A minibinder for a DUF2623 domain-containing protein

The target is a DUF2623 domain-containing protein from Enterobacterales.

Target sequence: MKNHFGEGVMDGVRAYEPKSANEMSQHCFDYRRGFVCGFAHSFGKRVDNRYMAACRAGELARDYGLERDAIADFFHGSEDRGLQEYYYSGYERSRRADEIFFGAEATG

Starting binder sequence: SKAKEVEEKVIQQAHATANAGKLTLEQFKAHFTKILKDSGLFTDKEIATIITFLAAGYRLHVKQNQ

Folding the sequences together gives this model.
């Protein structure tokens, strides 16, 4: 009943494109956190690129008014060579995310 | 597709389960891993990806409830 996070996750997983920031302003922050996480999961699978999905999630989190670290734990992974870094780059709208994406395999 | 439908159902059930707060993380992961394996629709890599997503959600969800 009160699972706004889970509701957001399901809407995010099912969305082909993200809701606008204006539409999202009508939802609580728990819903917004869930939506970004769910969308990032399905988007990442659709484009076969988890780093692009992390960057996109960062952009959405910022646009939706979420704090920088509100969903940062979602992008944790032991094999990850900067998944959270891509998230933060998207959140801060860093142009360098494109450079990191293109050169990620060149450095470890 | 049938795999996509099963995955969505599993995700929905997982978030309801995490909200109920009745399982530890290990019990939660084992439970949904078994469901995905028994379906026969997913490779081991696909299952790992889904379980990683569910576990991340569990951590965010449980921290908010405790």
């Amino acid at each position: 009943m009160k699972n706004h996070f889970g509701e957001g996750v399901m809407d995010g997983v099912r969305a082909y494109e993200p809701k606008s920031a204006n539409e999202m302003s009508q939802h609580c922050f728990d819903y917004r956190r869930g939506f970004v996480c769910g969308f990032a999961h399905s988007f990442g699978k659709r484009v076969d690129n988890r780093y692009m999905a992390a960057c996109r999630a960062g952009e959405l989190a910022r646009d939706y008014g979420l704090e920088r670290d509100a969903i940062a734990d979602f992008f944790h992974g032991s094999e990850d060579r900067g998944l959270q870094e891509y998230y933060y780059s998207g959140y801060e709208r860093s142009r360098r995310a494109d450079e990191i994406f293109f050169g990620a395999e060149a450095t470890g | 597709s049938k795999a996509k439908e099963v995955e969505e159902k599993v995700i929905q059930q997982a978030h309801a389960t995490a909200n109920a707060g009745k399982l530890t993380l290990e019990q939660f992961k084992a439970h949904f891993t078994k469901i995905l394996k028994d379906s026969g629709l997913f490779t081991d890599k696909e299952i790992a990806t889904i379980i990683t997503f569910l576990a991340a959600g569990y951590r965010l969800h449980v921290k908010q409830n405790q």

All structures and binding outcomes described here are computed, and none has been measured.

The first variant, Ile11Phe in the binder's first helix, ranks worse than the start, which remains the working design. Ile11 rests against the target's Met10 and Val13. The variant cannot be placed on the target with confidence, so its contacts are unknown, but a rigid aromatic ring may be too bulky for a spot that suits isoleucine.

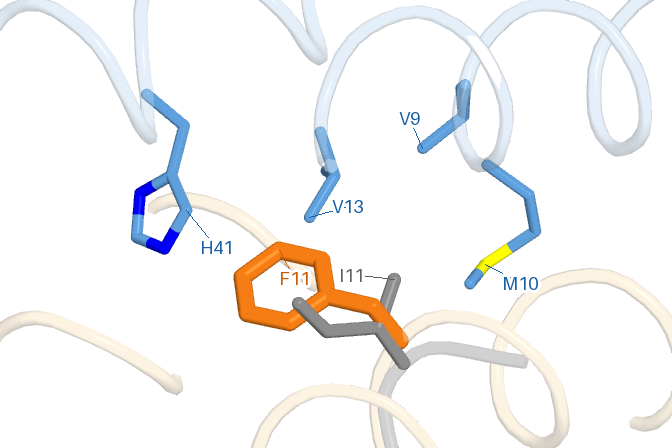
Ile11Phe overlaid on the working design's pose near target Val9, Met10, Val13 and His41, with the old side chain gray, the new one orange and target residues blue. Each close-up shows one of several predicted models, with close polar atoms joined by dashes; only those that persist from model to model count as bonds in the text.

Asn19Ser, Phe53Tyr and Gly57Tyr together score below the working design and are dropped. Binder residues 19 and 57 start without steady contacts, whereas Phe53, in the third helix, sits among the target's Val9, Val13, Gly38, His41 and Phe74. Disturbing that largely nonpolar pocket is a plausible cause, although this variant has no reliable pose and cannot separate the three mutations.

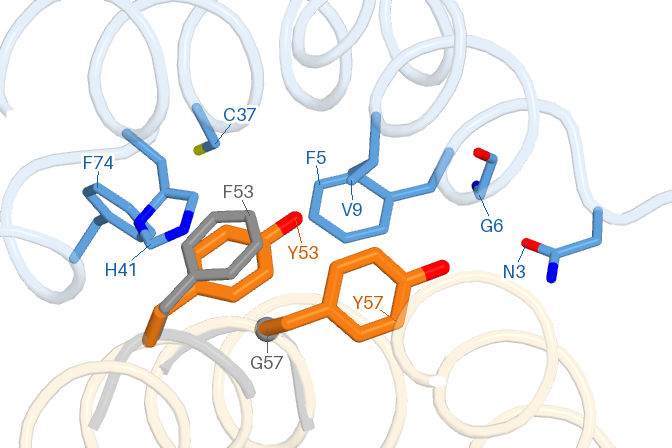
Phe53Tyr and Gly57Tyr overlaid on the working design's pose, with target Phe5, Val9, His41 and Phe74 among the residues drawn.

Phe53Tyr alone ranks far worse than the working design. Tyrosine adds only a hydroxyl to the ring, yet the binding mode becomes uncertain. The pocket probably lacks either the room or a hydrogen-bond partner for that group, and phenylalanine stays.

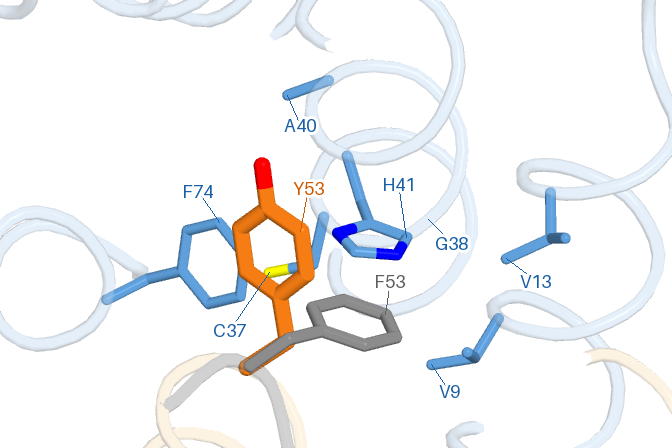
Phe53Tyr superimposed on the working design's pose among target Val9, Val13, Gly38, His41 and Phe74.

His15Met, in the first helix, is predicted to bind better and enters the working design. The histidine touches the target's Phe5 and Val9. Methionine keeps both contacts and also lies against target Gly6, while its backbone forms a hydrogen bond to target Asn3. Glycine leaves a hollow on a helix surface, and a flexible, nonpolar chain may settle there more easily than a polar ring.

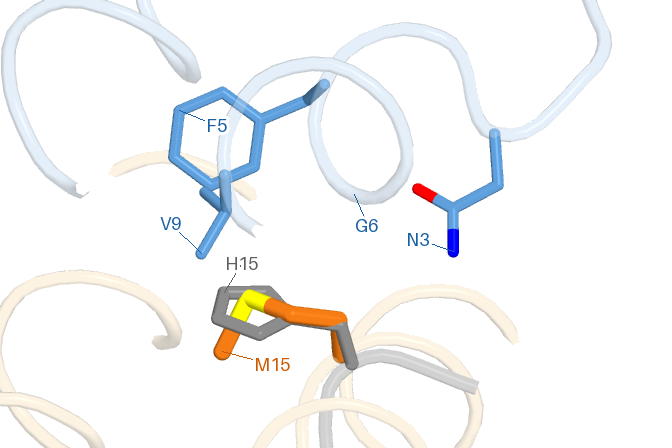
His15Met beside target Asn3, Phe5, Gly6 and Val9.

Thr17Ala, in the same helix, scores above the working design and is carried forward. Neither residue makes a steady contact with the target, so the interface does not explain the gain. Alanine favors helices more than the beta-branched threonine does, and it may steady the binder's own fold.

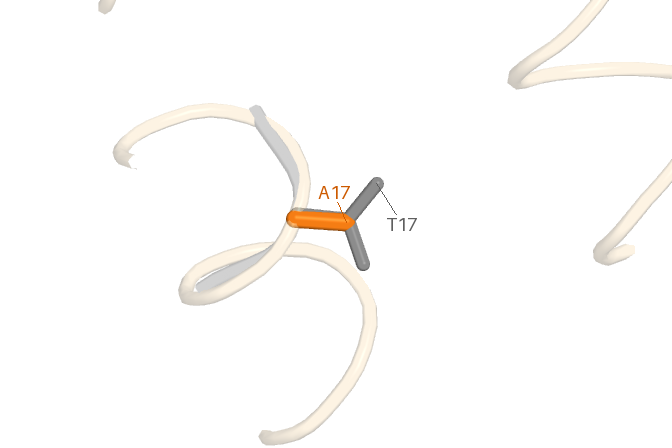
Thr17Ala, with no target residue close enough to draw.

Glu7Lys is far inferior by the score and is set aside. From the first helix, Glu7 forms a hydrogen bond to the target's His41 and a salt bridge with its Lys45. No dependable pose emerges for the variant, but reversing the charge would be expected to turn attraction to Lys45 into repulsion.

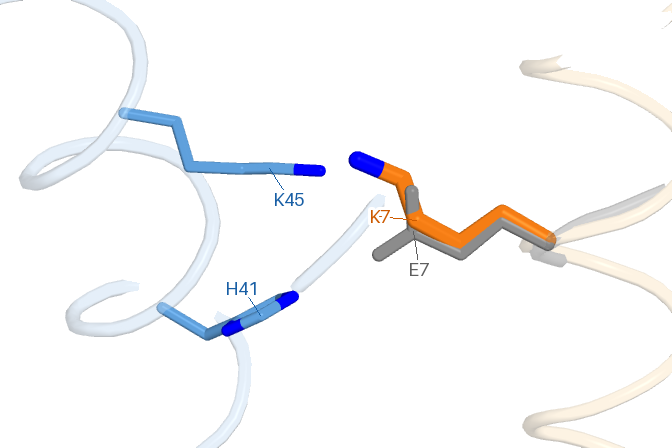
Glu7Lys overlaid on the working design's pose beside target His41 and Lys45.

Ala56Leu, in the third helix, is predicted to destabilize the complex greatly, so alanine stays. Both side chains lean on the target's Phe74, and the contacts alone do not account for the loss. One reading is that the helix already runs close to this ring, so leucine adds crowding without reaching a new partner.

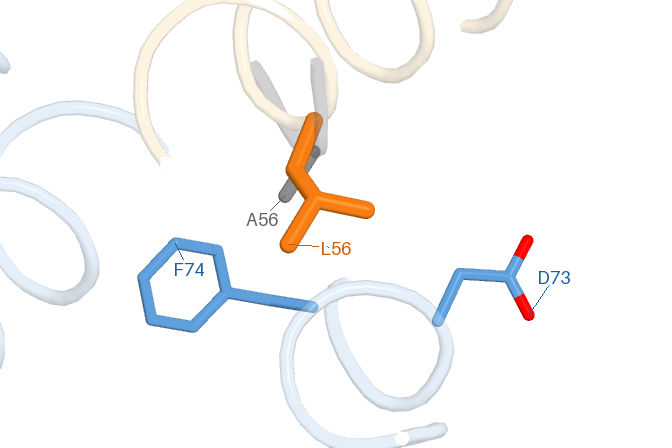
Ala56Leu next to target Asp73 and Phe74.

With Phe53Val, the binder ranks far worse, and the mutation is discarded. Its placement on the target is uncertain. Valine is nonpolar but probably too short to span the pocket from target Val13 to Phe74, which suggests that hydrophobic character is not enough without the size to fill the site.

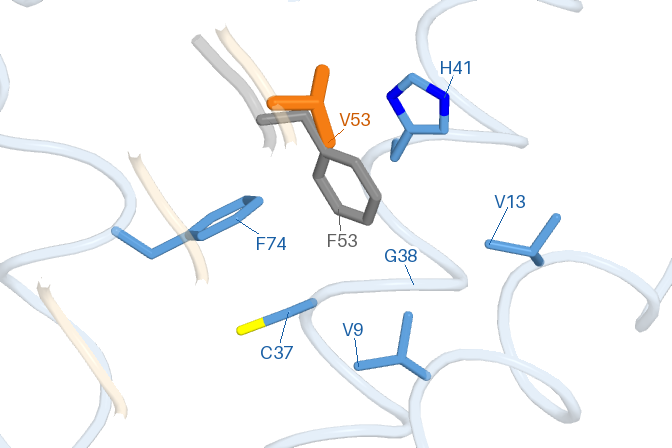
Phe53Val among target Val9, Val13, Cys37, Gly38, His41 and Phe74.

Ala16Ser scores about level with the working design and is not adopted. Either residue at this first-helix position only grazes the target's Asn3, so the added hydroxyl seems to have little to gain or disturb.

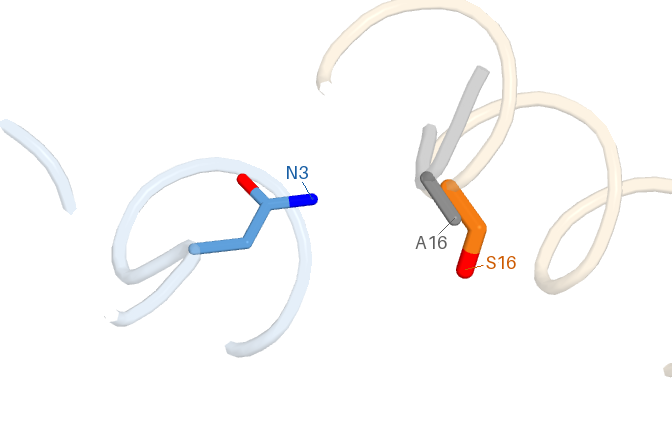
Ala16Ser near target Asn3.

Gly57Leu, in the third helix, is predicted to stabilize the complex and is kept. Glycine scarcely reaches the target's Phe5 and Phe74, whereas leucine presses against both and against Val9. It likely fills a nonpolar gap, and it also suits a helix better than glycine does.

Other contacts shift as well. The binder's Glu8 and Met15 now touch target Met10, and its Thr49 meets target Lys45. Meanwhile Met15 loses its contact with target Phe5 and its backbone hydrogen bond to target Asn3, from which binder Asn19 also parts. A favorable mutation can thus give up some contacts while making others.

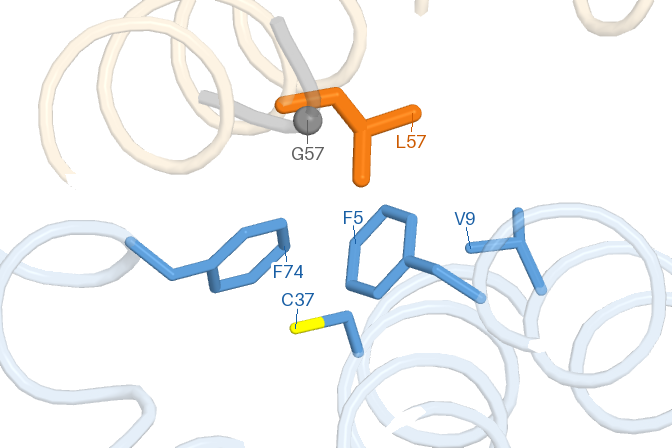
Gly57Leu with target Phe5, Val9, Cys37 and Phe74.

The combination of Glu7Lys, Thr52Gln and Leu60Tyr scores far below the working design, and none of it is retained. Lys7 still hydrogen-bonds to target His41, but the salt bridge with target Lys45 is gone, as is binder Thr49's contact with that lysine. In the third helix, Gln52 gains a hydrogen bond to target Arg50. Tyr60 keeps leucine's contacts with target Phe5 and Ile71 and adds hydrogen bonds to the target's Arg33 and Ala70 backbone. Since Glu7Lys also ranks far worse alone, it is the likeliest cause. The new hydrogen bonds do not rescue the variant, and the separate effects of the other two mutations remain unknown.

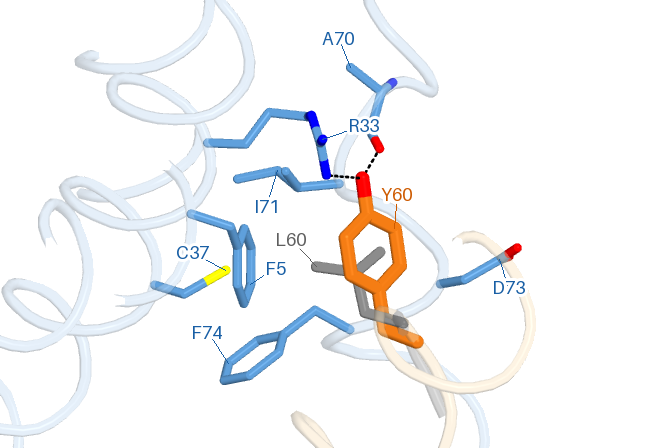
Leu60Tyr with nearby target residues, including Phe5, Arg33, Ala70 and Ile71.

Phe53Met is predicted to bind worse, leaving the working design unchanged. Methionine still reaches the target's His41 and Phe74 but loses Val13 and Gly38. Elsewhere, binder Met15 and Asn19 return to their earlier contacts, while binder Thr49 and Lys63 stop packing against target Lys45 and Asp73, respectively. A long, slender side chain appears to replace only part of the broad phenyl ring.

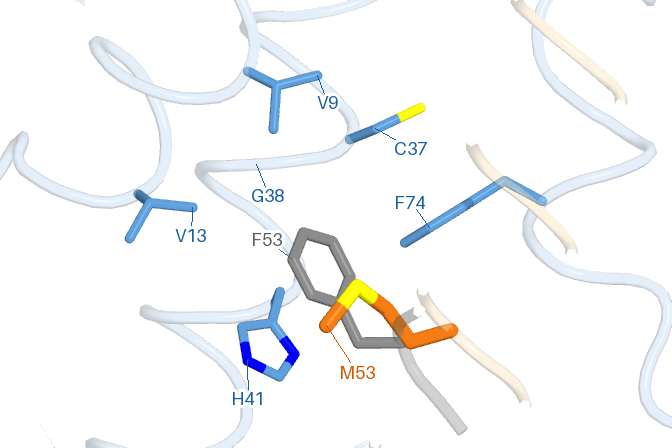
Phe53Met surrounded by target Val9, Val13, Cys37, Gly38, His41 and Phe74.

Glu8Arg, in the first helix, is inferior by the score and is dropped. Glu8 lies against the target's Met10 and forms a salt bridge with its Arg14. Arginine touches both residues but brings a positive charge close to Arg14, and that repulsion probably outweighs the packing.

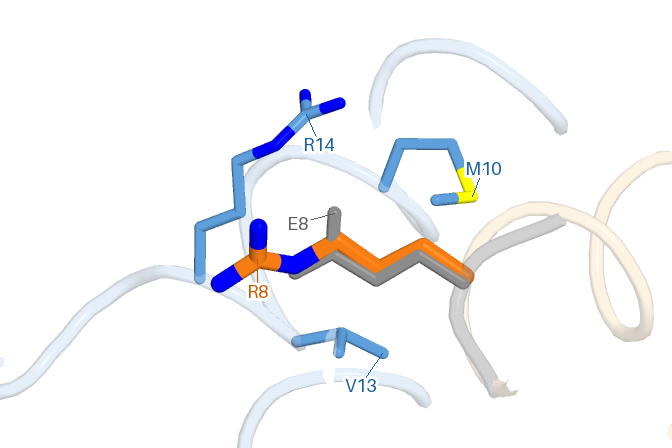
Glu8Arg facing target Met10, Val13 and Arg14.

Gln13Glu, Ala56Gly and His61Ile together rank better, and all three join the working design. Binder position 13 has no lasting target contact before or after. His61 has none in the working design either, but Ile61 reaches from the third helix to target Phe5. Gly56 only brushes target Phe74, while binder Leu60 gains contacts with that ring and with target Asp73. The new isoleucine contact may help, and glycine may let the helix settle closer, but no single mutation can be given the credit.

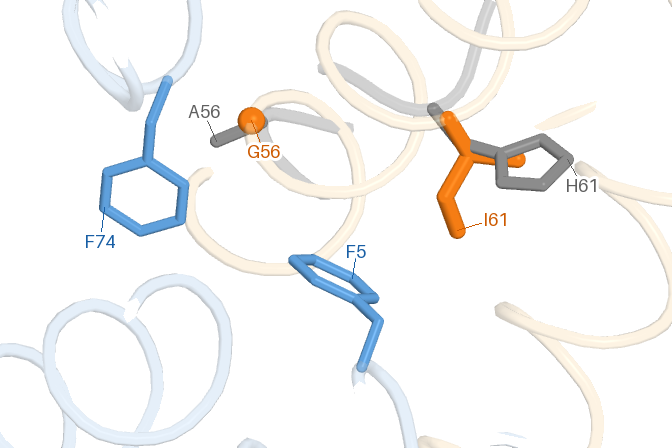
Ala56Gly and His61Ile with target Phe5 and Phe74.

Met15Leu ranks about the same, so methionine stays. Leucine covers the target's Phe5, Gly6 and Val9 but misses Met10. Either nonpolar side chain seems adequate for this patch.

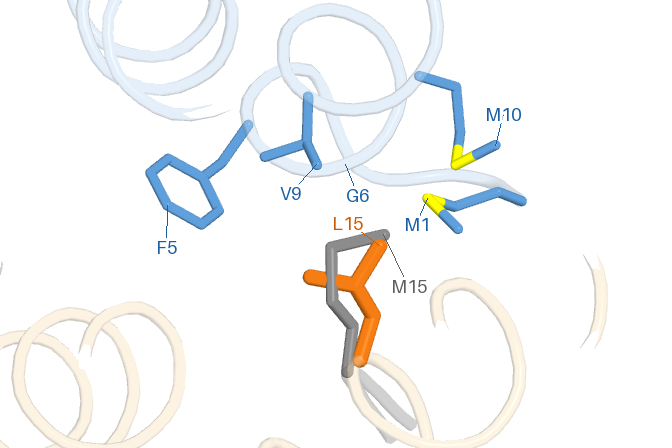
Met15Leu alongside target Met1, Phe5, Gly6, Val9 and Met10.

Val6Phe leaves predicted binding essentially unchanged and is not carried forward. Neither side chain at this first-helix position holds a contact with the target, so the larger ring apparently adds nothing to the interface.

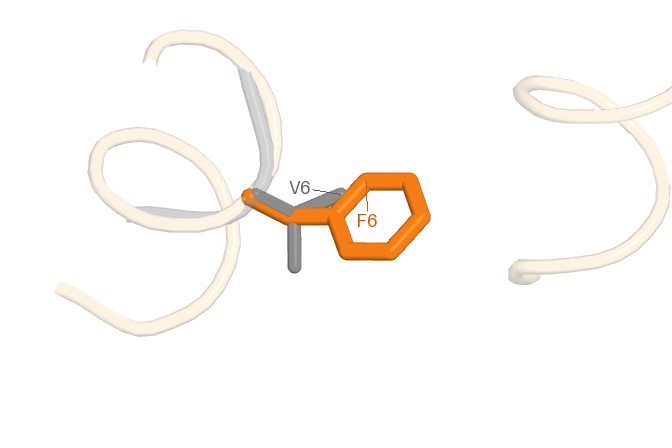
Val6Phe, with no target residue near enough to be shown.

The best design overall carries Gln13Glu, His15Met, Thr17Ala, Ala56Gly, Gly57Leu and His61Ile. It ranks far better than the start, and its interface is predicted with confidence.

Final binder sequence: SKAKEVEEKVIQEAMAAANAGKLTLEQFKAHFTKILKDSGLFTDKEIATIITFLAGLYRLIVKQNQ

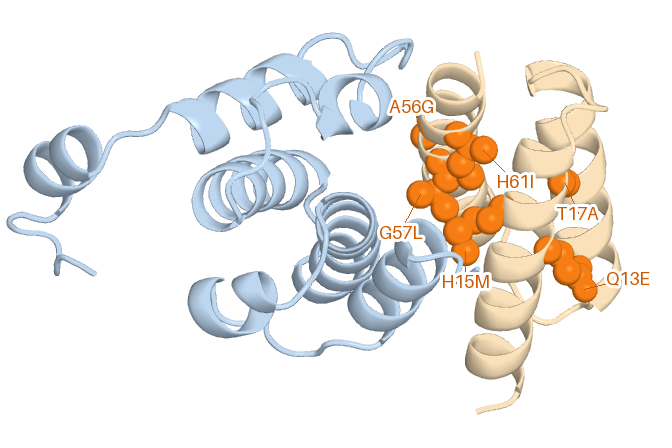
The whole final complex, with the target pale blue, the binder pale orange and the side chains that differ from the start as orange spheres.

The predictions favor a binder that covers the target's nonpolar surface, around Phe5, Val9, Met10, Val13 and Phe74, with closely fitted side chains from two helices. Binder Phe53 is central, and tyrosine, valine and methionine all rank below it. Around it, the binder does best with isoleucine at 11, methionine or leucine at 15 and leucine at 57, while Leu60 and Ile61 extend the modelled packing over target Phe5. Added bulk seems to help only where there is room: position 56 is best kept small, and phenylalanine is disfavored at 11. Away from the interface, alanine is preferred to threonine at 17.

Beside this nonpolar core, the predictions favor glutamates at binder positions 7 and 8, opposite the target's Lys45 and Arg14. The final model also pairs binder Lys63 with target Asp73, binder Gln64 with target Arg33, and binder Arg59 with the target backbone at Asp73, Phe74 and His76, although no variant tests those three positions. The changes to avoid above all are a positive charge at 7 or 8, a bulky residue at 56 and the loss of phenylalanine at 53.